# Editing an antibody against a MoaD/ThiS family protein

The target was a MoaD/ThiS family protein from a Spirochaetota bacterium, possibly one domain of it.

Target sequence: MLITVHLFGSLQRFSQPDTPGIRKMDVPKGSRVEDLIKMLKTKDREVVASAINSKTCPFDKELQDGDDVFLITALGGG

Starting antibody Fv: VH: EVQLQESGAELMKPGASVKISCKATGYDITDYSMEWIKQRPGHSLEWIGEIDPEDGDTYYNEKVKGKVTFTADASSNTAYMQLSSLTSEDSAVYYCARRSVGHFYWGQGTTLTVSS VL: DIELTQSPATLSVTPGDSVSLSCRASQSVSYNLHWYQQKSHESPRLLIKYISTRESGIPSRFSGSGSGTDFTLSINSVETEDFGVYFCQQASSDPITFGGGTKLDIK

The site comprised helical Glu34, Ile37 and Lys38, strand residues Val48 and Ala49, and loop residues Lys43 to Arg45, Thr56 to Asp60, and Ala74. Antibody residues carry the label VH or VL and are numbered sequentially along each chain; unlabelled residues belong to the target. All structures and binding effects here were computed, and none was measured.

## VH valine 101 to tyrosine and VL serine 92 to leucine

VH Val101, in CDR-H3, packed against Ile37 and Phe59 and made a backbone hydrogen bond to Asp44. VL Ser92, in CDR-L3, only grazed Val48. Against the starting design, this variant's predicted binding was judged better, and both edits were kept.

VH Tyr101 retained those contacts and added packing on Glu34 and Asp44, while VL Leu92 settled against Val48. Greater burial of nonpolar surface probably outweighed the contacts lost elsewhere, but neither edit could be credited alone.

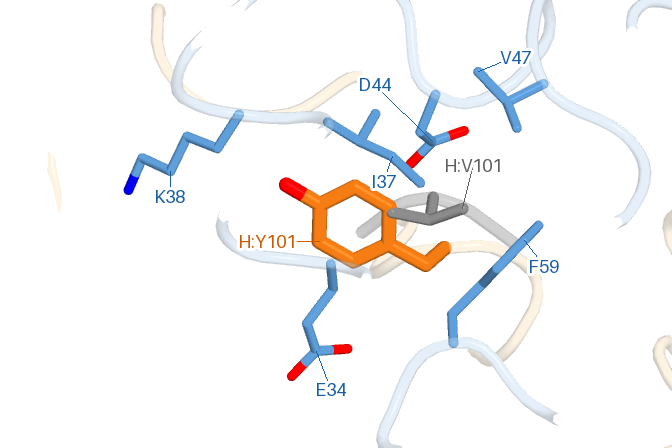
VH valine 101 (gray) to tyrosine (orange), with target residues including Glu34, Ile37, Asp44 and Phe59 in blue. In every panel, a dashed line is a polar contact in that particular model; some don't hold up in repeat predictions, and the text doesn't count them.

## VH arginine 99 to tryptophan

VH Arg99, in CDR-H3, lay against Asp44 and Arg45, forming a salt bridge with the first despite sharing the second's charge. The variant's modelled hold on the target was weaker than that of the best design so far.

Tryptophan packed on both residues but could form no salt bridge, and VH Tyr101 lost its backbone hydrogen bond. A rigid ring seemed less suited to this charged spot.

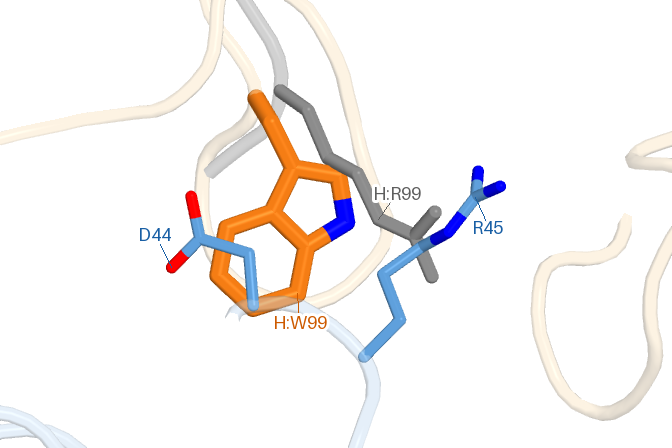
VH arginine 99 to tryptophan, with Asp44 and Arg45.

## VL tyrosine 31 to isoleucine

VL Tyr31, in CDR-L1, rested on Thr56, Cys57 and Pro58. With isoleucine there, the complex was predicted to be less stable.

Isoleucine touched Ala49 and Thr56 but left Cys57 and Pro58. Aromatic rings often stack well on proline, and new polar contacts elsewhere apparently did not compensate.

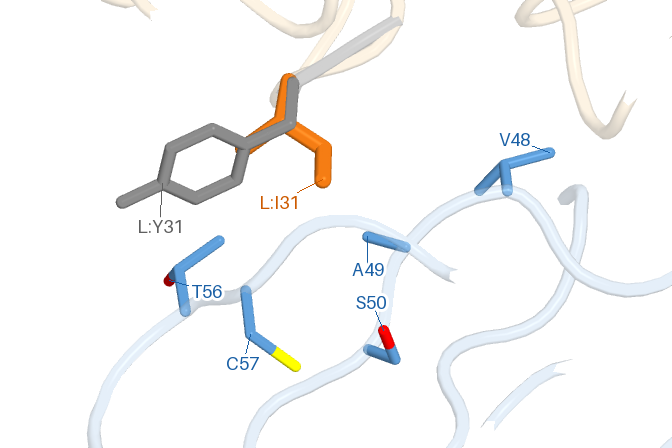
VL tyrosine 31 to isoleucine near Ala49, Thr56 and Cys57, with the old binder overlaid on the new pose.

## VL threonine 53 to serine

In the best design so far, VL Thr53 of CDR-L2 made only marginal contact with Asp60. Computed binding strength seemed higher for the serine variant, and the edit was carried forward.

Serine hydrogen-bonded to Asp60, as threonine had in the starting design. Without the methyl group, the hydroxyl may have turned more freely toward the carboxylate.

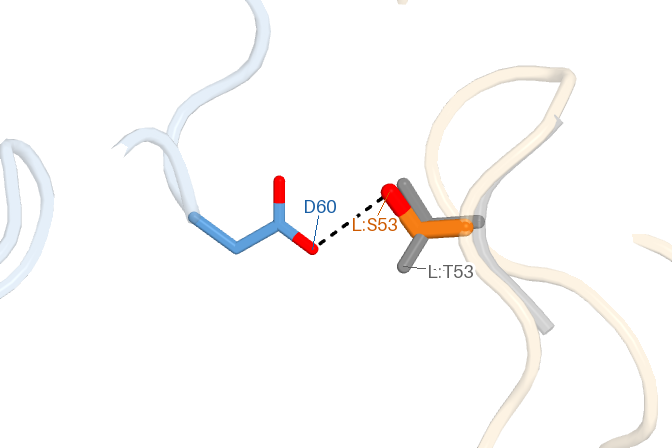
VL threonine 53 to serine, with Asp60.

## VH tyrosine 101 to leucine

VH Tyr101 now packed on Glu34, Ile37 and Asp44, keeping the backbone hydrogen bond. The leucine variant's predicted binding was judged better, so it became the best design so far.

Leucine preserved that bond and packed on Glu34, Ile37 and Phe59. Backbone hydrogen bonds also formed between VH Ser33 and Asp44 and between VL Asn32 and Val48, although VH Arg99 lost its salt bridge. Leucine probably fitted the hydrophobic patch while letting neighbouring loops settle.

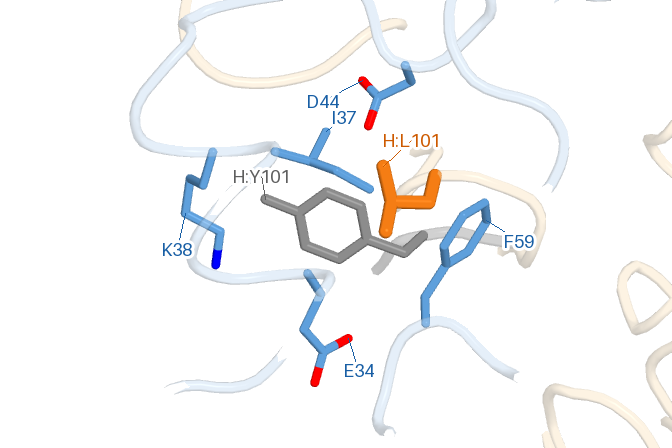
VH tyrosine 101 to leucine, with Glu34, Ile37, Asp44 and Phe59.

## VL serine 53 to tyrosine

VL Ser53 supplied a hydrogen bond to Asp60. In the tyrosine variant, the predicted hold on the target was far weaker.

The ring packed on Pro58 and Asp60 without making that bond. Nearby VL Tyr50 lost its packing on Asp60 and its hydrogen bond to Glu34, suggesting that the bulk disturbed it.

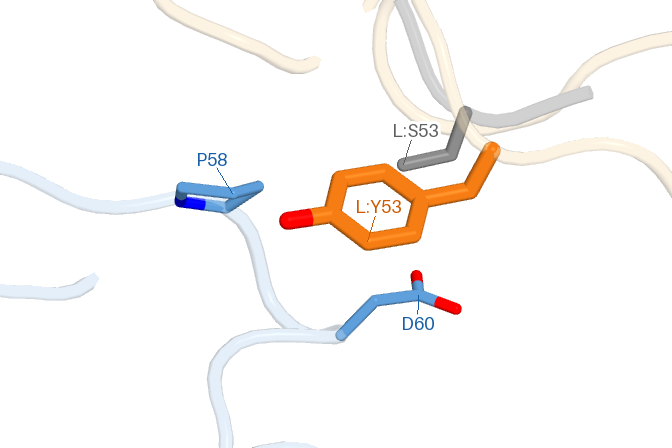
VL serine 53 to tyrosine, with Pro58 and Asp60.

## VL tyrosine 31 to lysine

VL Tyr31 still covered Thr56, Cys57 and Pro58. Once it became lysine, the complex was expected to be much less stable.

Lysine touched the same three residues, but VL Tyr50 lost its bond to Glu34. A flexible, charged chain was probably a poor substitute for a flat ring on this uncharged surface.

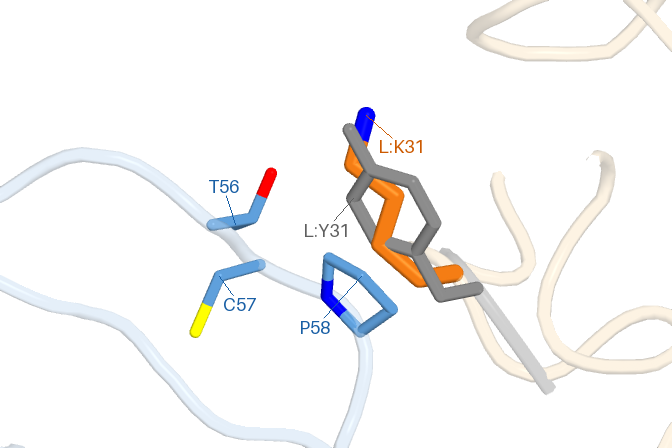
VL tyrosine 31 to lysine, with Thr56, Cys57 and Pro58.

## VL tyrosine 31 to glutamine and VL alanine 91 to isoleucine

VL Tyr31 lay along Thr56 to Pro58, while VL Ala91, in CDR-L3, just brushed Val48. Predicted binding strength for this variant seemed far below that of the best design so far.

Glutamine retained only Cys57 and Pro58, isoleucine made no consistent target contact, and the VL Tyr50 bond to Glu34 disappeared. Either edit, or both, could have been responsible.

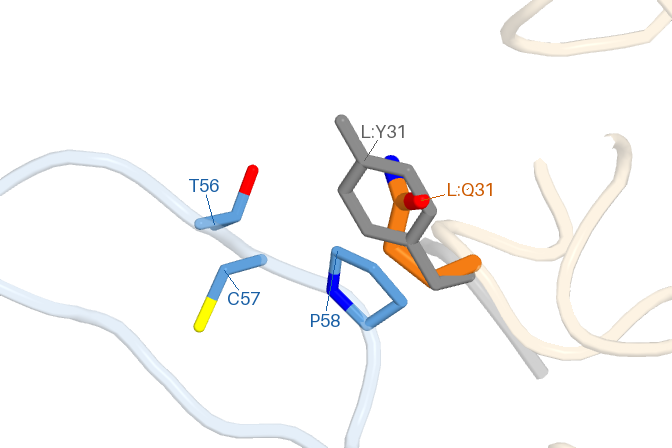
VL tyrosine 31 to glutamine, with Thr56, Cys57 and Pro58.

## VH arginine 99 to glutamine

VH Arg99 packed against Asp44 and Arg45, close to the latter's positive charge. The glutamine variant's computed binding was judged much worse.

Glutamine scarcely reached Arg45, and VH Asp52 and VH Asp57 lost their salt bridges to Lys43. Taken with the tryptophan result, this suggested that arginine's reach and charge helped organize the region, outweighing any repulsion.

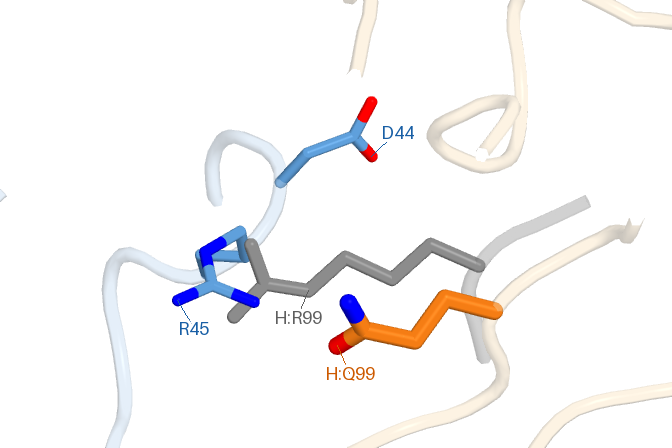
VH arginine 99 to glutamine, with Asp44 and Arg45.

## VH aspartate 57 to tryptophan

VH Asp57 was one of three CDR-H2 aspartates forming salt bridges with Lys43. With tryptophan in its place, the modelled hold was far weaker.

The ring packed on Arg45 instead, which apparently could not make up for the missing charge pair.

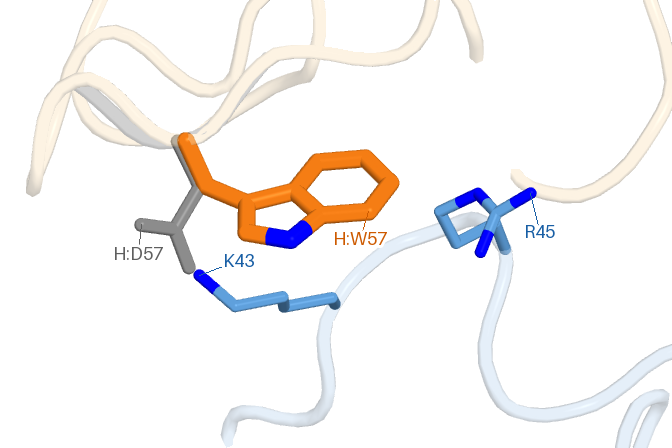
VH aspartate 57 to tryptophan, with Lys43 and Arg45.

## VH tyrosine 59 to lysine and VL serine 30 to tryptophan

VH Tyr59, in CDR-H2, packed on Arg45, and VL Ser30, in CDR-L1, lightly touched Ala49 and Thr56. Given both edits, the complex was predicted to be far less stable.

Lysine put a positive charge beside Arg45, and VH Asp57 lost its bridge to Lys43. Tryptophan packed on Ala49 and Ile72. Repulsion was a plausible cause, but tryptophan's effect could not be separated out.

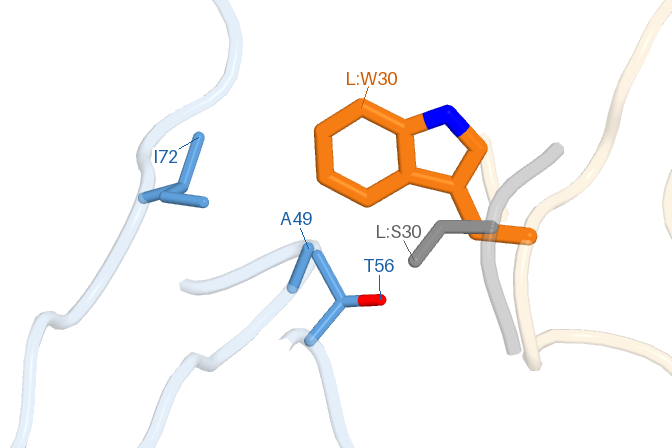
VL serine 30 to tryptophan, with Ala49, Thr56 and Ile72.

## VH tyrosine 59 to tryptophan

The ring of VH Tyr59 lay against Arg45. Predicted binding strength with tryptophan seemed about level with the best design so far, and tyrosine stayed.

Tryptophan maintained that packing and also reached Lys43, so a larger ring appeared to fit without adding much.

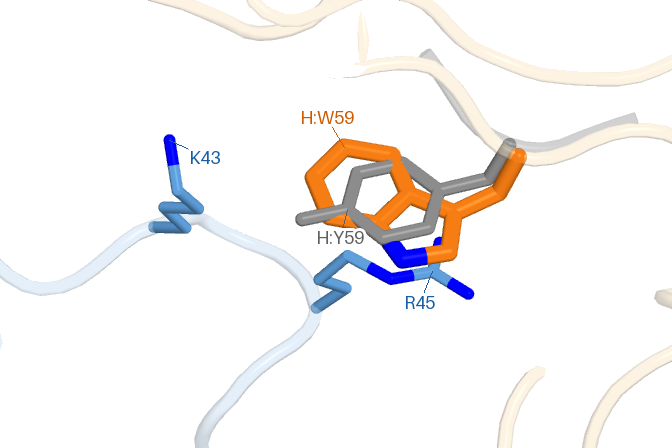
VH tyrosine 59 to tryptophan, with Lys43 and Arg45.

## VH tyrosine 59 to glutamate

VH Tyr59 offered Arg45 an uncharged aromatic surface. The glutamate variant's modelled binding was judged worse.

Glutamate packed on Arg45 and formed a salt bridge with it, but the VH Asp57 bridge to Lys43 was lost. Another acid may have unsettled an already acidic loop.

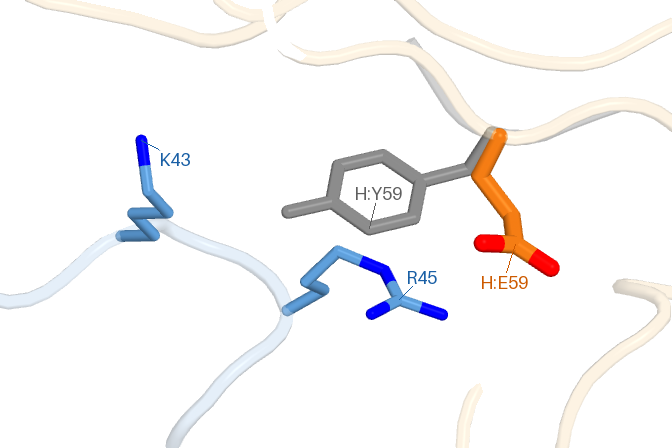
VH tyrosine 59 to glutamate, with Lys43 and Arg45.

## VL alanine 91 to valine

VL Ala91 had only slight contact with Val48. In the valine variant, the predicted hold on the target was much weaker.

Like isoleucine earlier, valine found no lasting target contact, and VL Tyr50 lost its bond to Glu34. A branched side chain may have crowded the antibody's own loops, though the contacts did not establish this.

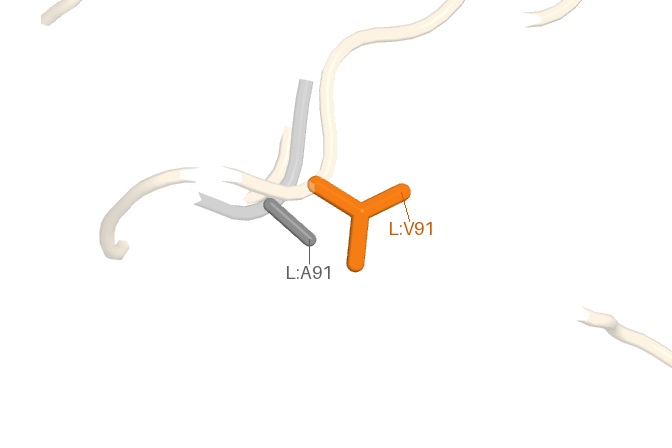
VL alanine 91 to valine, with no target residue near enough to be drawn.

## VH tyrosine 59 to arginine

VH Tyr59 had Arg45 as its packing partner. With arginine substituted, the complex was expected to be far less stable.

The new side chain packed on Arg45, bringing like charges together. VH Asp57 switched its salt bridge from Lys43 to Arg45, and VH Glu50 lost its packing on Arg45. Repulsion and this rearrangement probably both contributed.

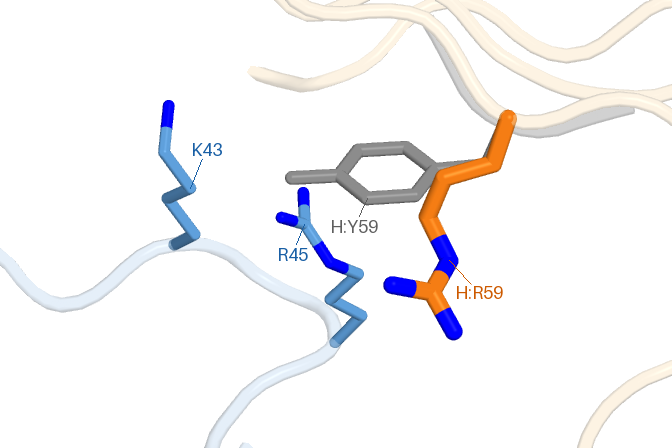
VH tyrosine 59 to arginine, with Lys43 and Arg45.

## VH tyrosine 59 to phenylalanine

This edit removed only the hydroxyl from the VH Tyr59 ring that packed on Arg45. Computed binding strength seemed essentially level with the best design so far, which was retained.

Phenylalanine kept the packing, suggesting that the ring mattered more than the hydroxyl.

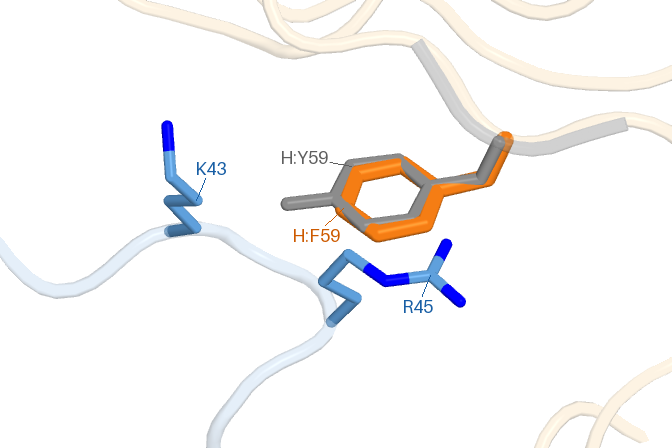
VH tyrosine 59 to phenylalanine, with Lys43 and Arg45.

## The resulting design

The overall best design carried VH valine 101 to leucine, VL serine 92 to leucine and VL threonine 53 to serine. It was predicted to bind far better than the start, with a confidently modelled interface.

Final sequence: VH: EVQLQESGAELMKPGASVKISCKATGYDITDYSMEWIKQRPGHSLEWIGEIDPEDGDTYYNEKVKGKVTFTADASSNTAYMQLSSLTSEDSAVYYCARRSLGHFYWGQGTTLTVSS VL: DIELTQSPATLSVTPGDSVSLSCRASQSVSYNLHWYQQKSHESPRLLIKYISSRESGIPSRFSGSGSGTDFTLSINSVETEDFGVYFCQQALSDPITFGGGTKLDIK

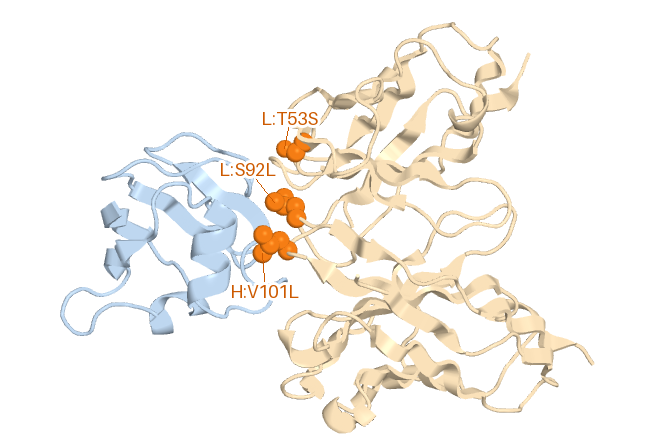
The final complex, with the target pale blue, the binder pale orange and side chains differing from the start as orange spheres.

## What this target wants from a binder

Around Lys43 and Arg45, the predictions favored a network of complementary charges. VH Asp52, VH Asp55 and VH Asp57 paired with Lys43, while VH Glu50 and VL Asp94 paired with Arg45, although only VH Asp57 was tested. They also favored arginine at VH 99 and an aromatic ring at VH 59.

On the less polar surfaces, they favored leucine at VH 101 against Ile37 and Phe59, and tyrosine at VL 31 over Thr56 to Pro58. VL Leu92 covered Val48, though its contribution was never isolated. Asp60 was best served by a small hydrogen-bond donor at VL 53, beside VL Tyr50, whose bond to Glu34 vanished in several variants predicted to bind poorly.

The predictions argued against bulk at VL 53 or VL 91, charge at VH 59, and replacing VL Tyr31, VH Asp57 or VH Arg99. A new contact was no guarantee of better predicted binding, especially when it came at the cost of an existing one.